The target is a carrier domain-containing protein from Alphaproteobacteria.

Target sequence: MKEIVKRSIEELNELLPMQKKLSIEEKTPLVGEKSSLESIDLVNLFVCLEKNLKEKKNHTLTFDEILQNIEHLKTVGSLELFLTKKFENEKK

Starting antibody Fv, with VH and VL each numbered sequentially: VH: QVQLQQPGAELVKPGASVKLSCKASGYTSFFDEMHWVKQRPGRGLEWIGRIDLLTGLTKYNEKFKSKATLTVDKPSSTAYMQLSSLTSEDSAVYYCARLDFFRYRSPWYWGQGTTVTVSS VL: QAVVTQESALTTSPGETVTLTCRSSTGAVTAGGLANWVQEKPDHLFTGLIGGTTNRMPGVPARFSGSLIGNKAALTITGAQTEDEAIYFCALRIGSHTVFGGGTKLTVL

In silico complex, binder last:
């Protein structure tokens, strides 16, 4: 999942102004008080994630699933963990 | 689908404050912005600012930064704009307009506007 | 600060195709500008037409389309009708702010 998240953030950064571009580190904030991302930025990130998960792993992620878990997606690291746990169970 | 309800008119005295409401119905997404727009006759539309309904982040036109305060009450689906230290220059129609990113790149949904009259 | 420029007035006839444009003083309008087109009819009746540069609001007639043409956002009305006589505003996201154009008065004769 780490590579998919990395690629999705790189694609998001292409849409962001220089001062909003994200570093790709586990502690980098996505949602919450230290994040500068707005709703449009998060939607763009999740569109990129949805695309990359489908293309690279044939996994389906919906925006409703993201909404239900938004409190667990505060950082790059927590996003990676969420995706790993989610699709670990779907293999079964 | 989304409808925004605003009171039709507010009559207020110079120097007072007013809190304008904008109630959304028919909507459940978090990925929204609420924008506020001022219209005076012959002066076109002026963007006042926005509040991000997911994050609470606000952005203001510099012209309105000390005039307007944007808040939202999520349980009632109601956005508010408080205008302070009212003068005759604040007499205008004020619109709320909602931008829903859940379906990505949606057009704005407009309220009907509130006419604010500041009487001396 | 950024200025968004529209034609002040355009005249067309029923059945004709007319294109309204929206230019930014800061440079070319891109998809990131999230161009929004809004119709104002008498008595402050505002109707959202187009958002995100190309996305038509539900219920908006198919004759309205949004695009990027050259360095500008554009609203095209294909087969204009008399009820399309209105003022059309565009709004662009420039940096962290939104900027309205001055509006185009469309006359349909």

All structures and binding outcomes here are computed predictions, with no experimental measurements behind them.

The first variant combines VH F30Y with VL L34M. In the starting design, which serves as the template, VH F30 in CDR-H1 rests on target L67 and VL L34 in CDR-L1 on target I40. The takeaway is that predicted binding holds steady. Both new side chains keep the same partners, probably because they resemble the old ones. Elsewhere, VL R93 gains a salt bridge to target E38, while VH Y104 leaves target V43. The template is unchanged.

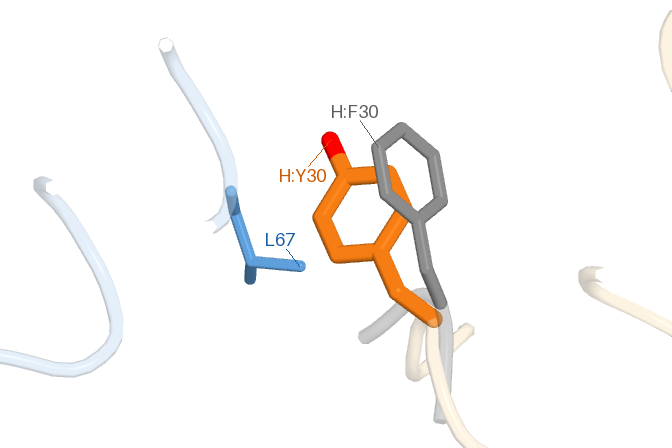
VH F30Y beside target L67, with the old side chain gray, the new one orange and the target blue. In every panel, a dashed line is a polar contact in that particular model; the text counts only contacts that most of the models share.

VH L54Y alters a CDR-H2 leucine that only grazes target S39 and L42. Applied to the template, it is predicted to be binding-neutral and is not kept. The tyrosine settles against target V31 and L42, but the cost of sheltering its polar hydroxyl may offset that contact.

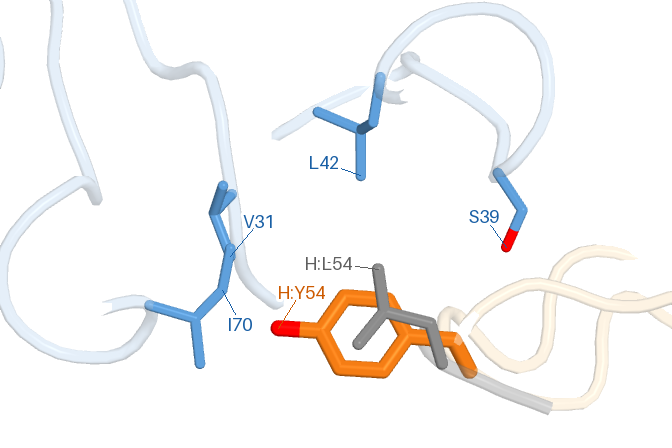
VH L54Y with target V31, S39, L42 and I70.

VH L54F changes the same leucine, together with VL G32R at a CDR-L1 glycine that has no stable target contact. Introduced into the binder, the pair improves predicted affinity, and this variant becomes the template. The phenylalanine meets target V31 and L42, while the arginine lies against target L15 and hydrogen-bonds to its backbone. VH T55 also gains contact with target E38. A ring without a hydroxyl may suit the nonpolar patch, but either change could account for the gain.

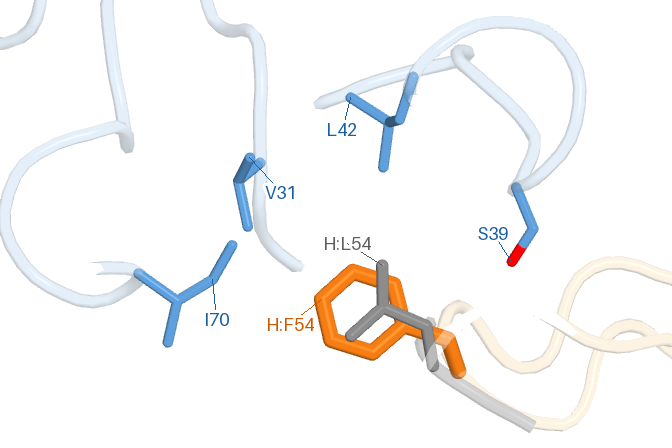
VH L54F with target V31, S39, L42 and I70.

Next comes VH T55R/Y104W. VH T55 in CDR-H2 touches target E38, and VH Y104 in CDR-H3 now touches target V47 and hydrogen-bonds to E50. In the modelled complex, the variant reduces affinity and is set aside. The arginine hydrogen-bonds to target S39 and the L37 backbone, and the tryptophan spreads over target V43, F46, V47, F63 and I66. However, the bond to target E50 disappears, and VH F30, D52 and F54 each lose a packing contact. The bulkier residues may make their contacts at their neighbours' expense.

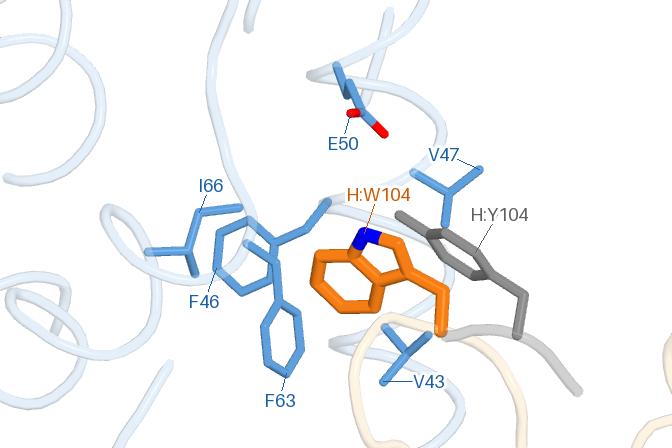
VH Y104W with target V43, F46, V47, E50, F63 and I66.

VH R50L with VL R32F replaces two arginines: the first, in CDR-H2, forms a salt bridge with target E38, and the second bonds to the backbone of target L15. Against the template, the variant loses heavily on predicted affinity and is dropped. No reliable bound arrangement emerges. Neither nonpolar side chain can supply those polar interactions, a plausible cause, though the two effects cannot be separated.

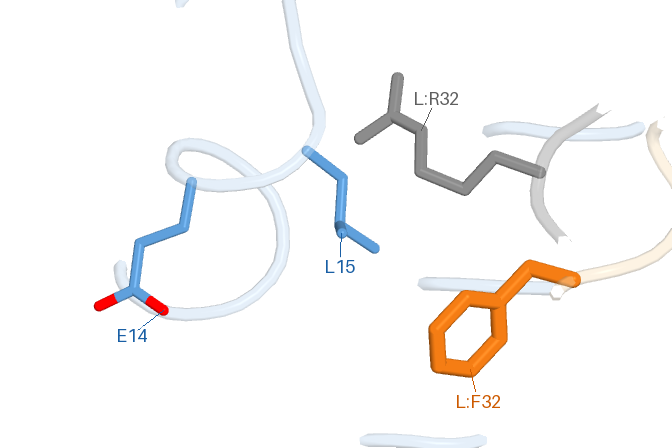
VL R32F, overlaid on the template's pose, near target E14 and L15.

VH L57I reshapes a CDR-H2 side chain that brushes the target loop at S36, L37 and E38. All told, the variant is predicted to bind more strongly, and it becomes the template. The isoleucine sits against target E38. Since size and hydrophobicity hardly change, branching closer to the backbone probably gives a better fit to this loop.

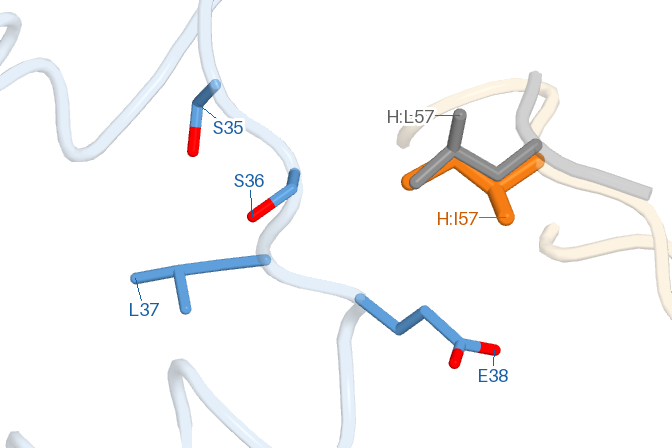
VH L57I with target S35, S36, L37 and E38.

VH F30M/D52S changes the ring on target L67 and a CDR-H2 aspartate that hydrogen-bonds to both the side chain and backbone of target S39, close to the like-charged E38. Here predicted binding deteriorates sharply, so the template stays. The binder cannot be placed with confidence. Serine would relieve the charge repulsion, but may be too short to preserve the hydrogen bonds, and the methionine could contribute too.

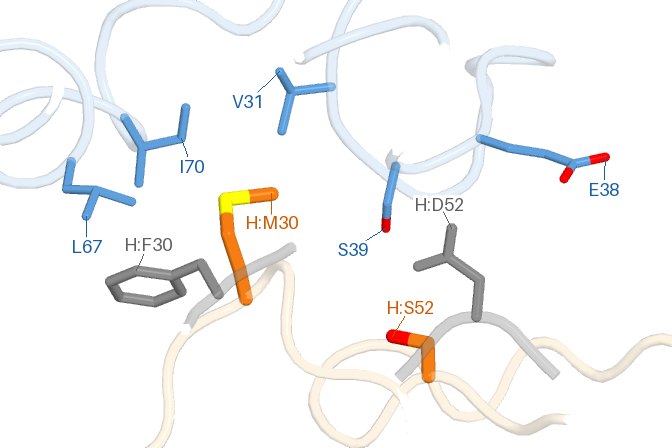
VH F30M/D52S with target V31, E38, S39, L67 and I70.

VH D32P/K59S involves two peripheral residues: VH D32 in CDR-H1 skims target S39, and VH K59 in CDR-H2 skims target E38. Applied to the template, the pair is predicted to disfavor binding and is discarded. Neither new residue holds a target contact. Proline might distort its loop, or losing the lysine might weaken attraction to the acidic surface, but the contacts do not settle this.

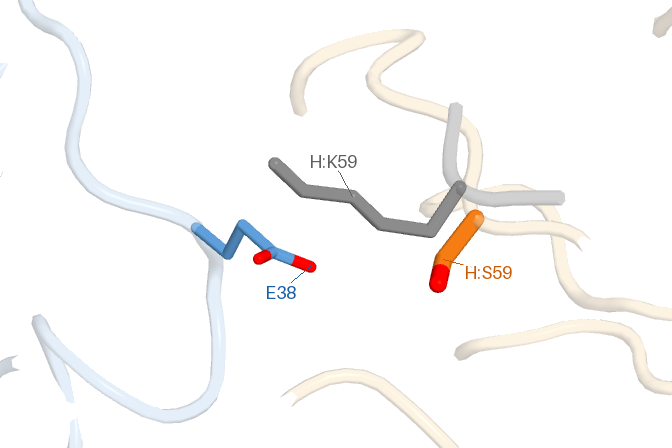
VH K59S near target E38.

VH D32A/T58I changes that same aspartate beside target S39, plus a CDR-H2 threonine with no lasting target contact. These changes give a much improved predicted affinity, and both enter the template. The alanine still only skims target S39 and the isoleucine has no steady partner, although VH R103 gains packing against target E50. Direct contacts explain little of so large a gain. Removing a negative charge near an acidic target, or altering loop shape, may help, but neither change is tested alone.

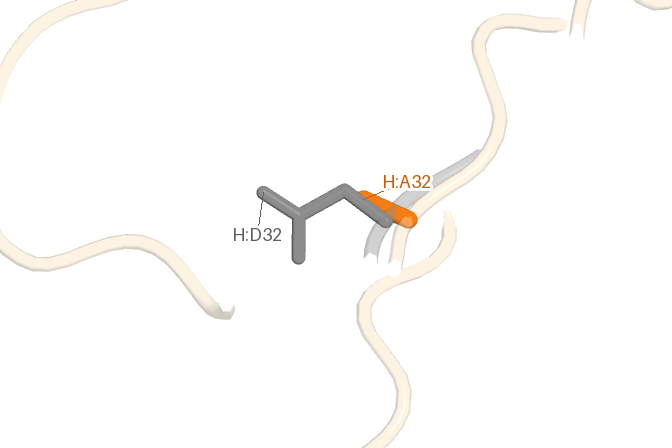
VH D32A, with no target residue close enough to draw.

VH D52E lengthens the aspartate bonded to target S39 by one methylene group. In the modelled complex, this greatly reduces affinity, and the aspartate stays. Glutamate keeps the hydrogen bonds but now presses against target E38, which loses its contact with VH T55. The likely problem is a longer acid crowded against another negative charge.

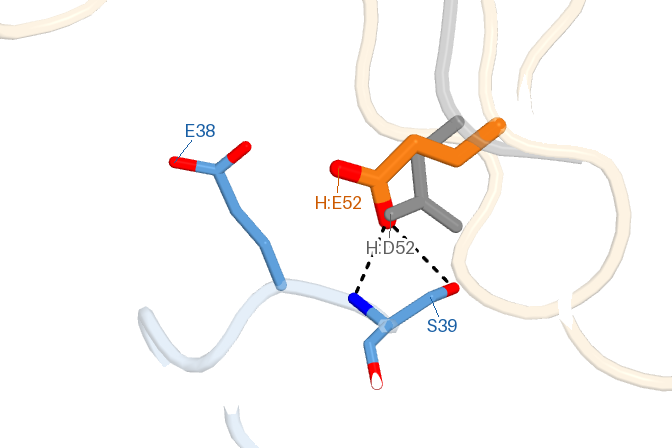
VH D52E with target E38 and S39.

VH D52L/R103N replaces the same aspartate and a CDR-H3 arginine that lies against target E50 and F63, forming a salt bridge with the former. Against the template, the variant loses by a wide margin on predicted affinity and is rejected. Its placement is too uncertain to read contacts from. Leucine's side chain cannot hydrogen-bond and asparagine cannot form a salt bridge, so either loss could matter.

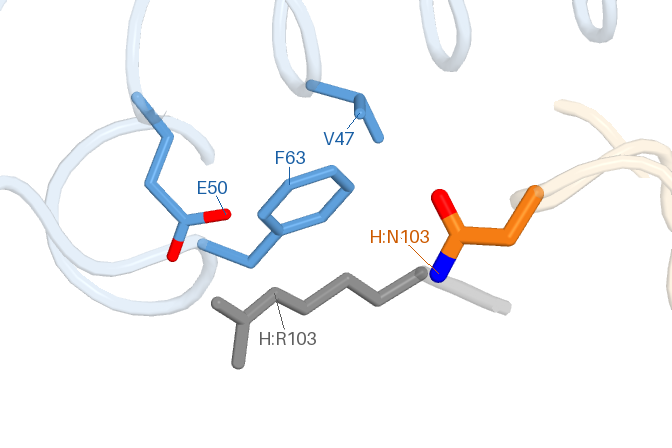
VH R103N, overlaid on the template's pose, near target V47, E50 and F63.

VH F30K/D52E returns to the residues that meet target L67 and S39. All told, the variant is predicted to bind far more weakly and is not kept. The lysine only brushes target L67, I70 and E71, the glutamate again presses on target E38, and VH F101 loses target V43. Because VH D52E is so costly alone, it is probably enough to explain this result.

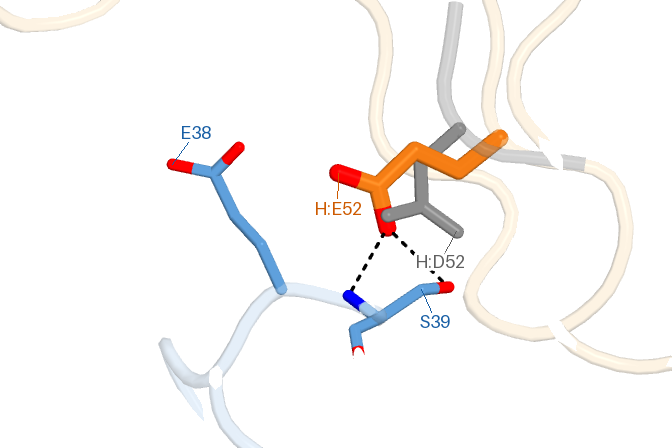
VH D52E, within the paired variant, beside target E38 and S39.

VH F30R with VL R32Q changes the side chains resting on target L67 and L15, respectively. Predicted binding holds steady, and the template is retained. The new arginine makes only glancing contact with target L67 and I70, while the glutamine stays against target L15. Unless the effects cancel, this suggests that neither the ring at VH 30 nor the charge at VL 32 is essential.

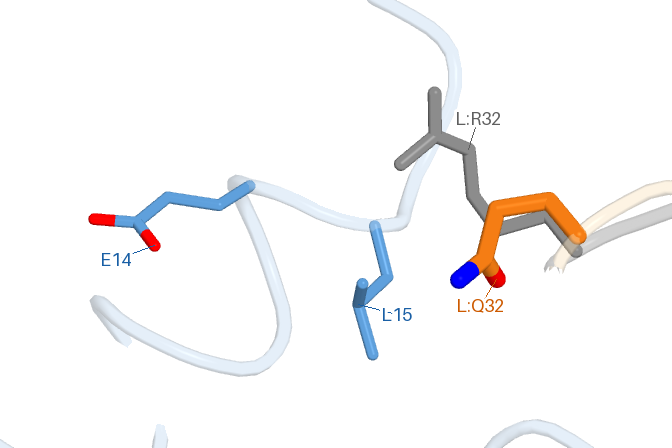
VL R32Q with target E14 and L15.

VL T54S/M57V changes two CDR-L2 residues that have no persistent target contact. Applied to the template, the pair is computed to be binding-neutral and is not adopted. The replacements also stay off the target, which probably explains the tolerance. The salt bridge from VL R93 to target E38 is lost without evident cost.

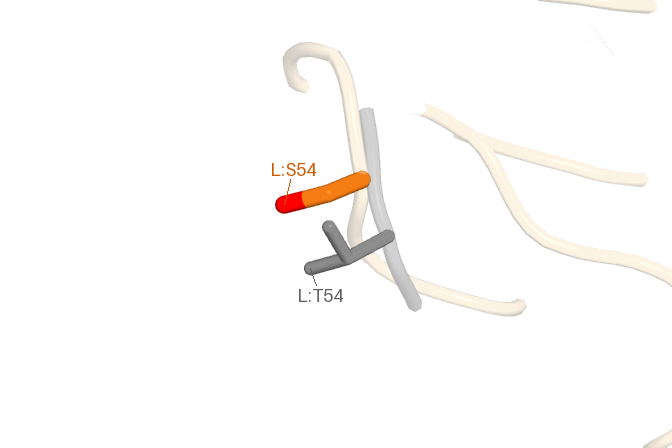
VL T54S, with no target residue close enough to draw.

VH Y104H puts a smaller ring in place of the tyrosine lying against target V47. Predicted affinity is conserved, and the template keeps its tyrosine. Histidine makes no stable target contact, suggesting that the original contact contributes little.

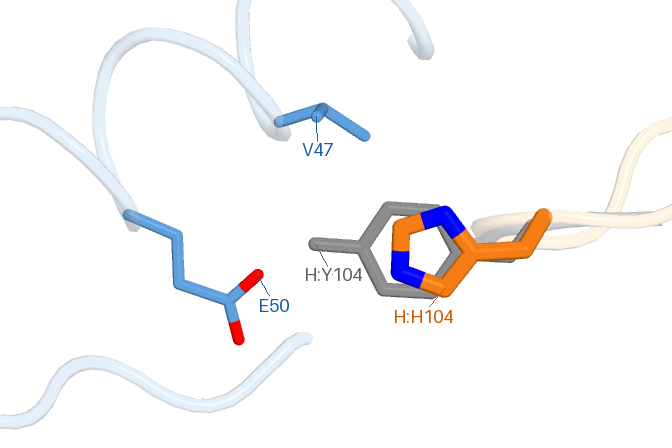
VH Y104H with target V47 and E50.

VH T55F/Y104I replaces the threonine against target E38 and the tyrosine against target V47. In the modelled complex, the variant strongly reduces affinity and is dropped. Isoleucine keeps the V47 contact, and phenylalanine reaches target V31, E38, S39 and L42. Meanwhile, VH D52 loses its packing against target S39, and VH F54 loses target L42. Both variants that enlarge VH 55 disturb these same neighbours, pointing to crowding, though both also change VH 104.

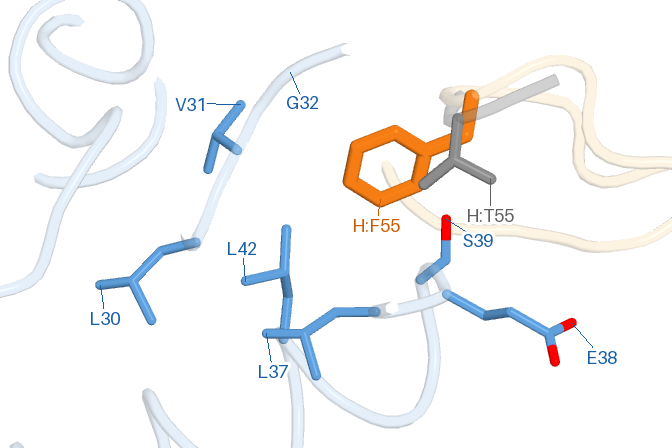
VH T55F with nearby target residues, including V31, E38, S39 and L42.

VH F31G removes a CDR-H1 ring that contacts target S39, L42, V43, F46 and L67. Against the template, the variant loses heavily on predicted affinity and is rejected. Glycine only grazes target S39 and V43. VH F30 picks up target L42, V43 and F46, but VH R103 and VL R32 lose their packing contacts. The ring at VH 31 appears to be a hydrophobic anchor that its neighbour cannot replace.

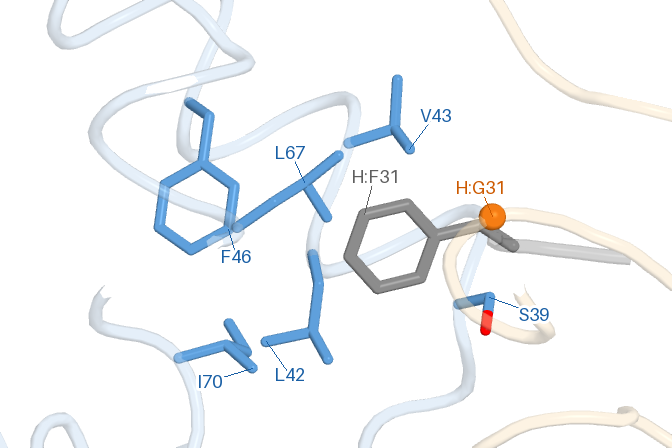
VH F31G with target S39, L42, V43, F46, L67 and I70.

The best design overall carries VH D32A/L54F/L57I/T58I and VL G32R. It is predicted to bind far better than the starting design, and its interface is modelled with confidence.

Final sequence: VH: QVQLQQPGAELVKPGASVKLSCKASGYTSFFAEMHWVKQRPGRGLEWIGRIDLFTGIIKYNEKFKSKATLTVDKPSSTAYMQLSSLTSEDSAVYYCARLDFFRYRSPWYWGQGTTVTVSS VL: QAVVTQESALTTSPGETVTLTCRSSTGAVTARGLANWVQEKPDHLFTGLIGGTTNRMPGVPARFSGSLIGNKAALTITGAQTEDEAIYFCALRIGSHTVFGGGTKLTVL

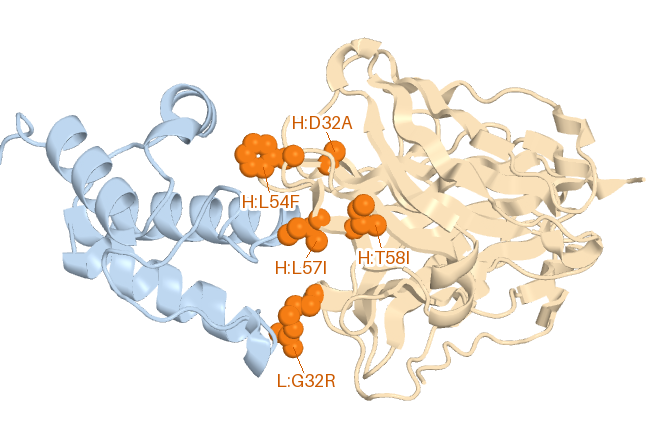
The final complex, with the target pale blue, the binder pale orange and side chains that differ from the start as orange spheres.

The predictions favor a binder that covers this target's hydrophobic face with aromatic rings: VH F31 on target L42, V43, F46 and L67, VH F54 on target V31, L42 and I70, and the unvaried VH F101 on target I40 and V43. Around target E38 and S39, they favor a precise fit, with aspartate at VH 52, a small residue such as threonine at VH 55 and isoleucine at VH 57. On the evidence of paired changes, they also favor arginines at VH 50 and 103 opposite target E38 and E50, alanine at VH 32 together with isoleucine at VH 58, and a long polar side chain at VL 32 to reach target L15.

VH 30, VH 104 and the tested CDR-L2 positions allow some variety. The changes to avoid, by these predictions, are stripping the ring from VH 31, replacing VH D52 even with glutamate, and probably enlarging VH 55, placing proline at VH 32 or removing the salt-bridging VH arginines.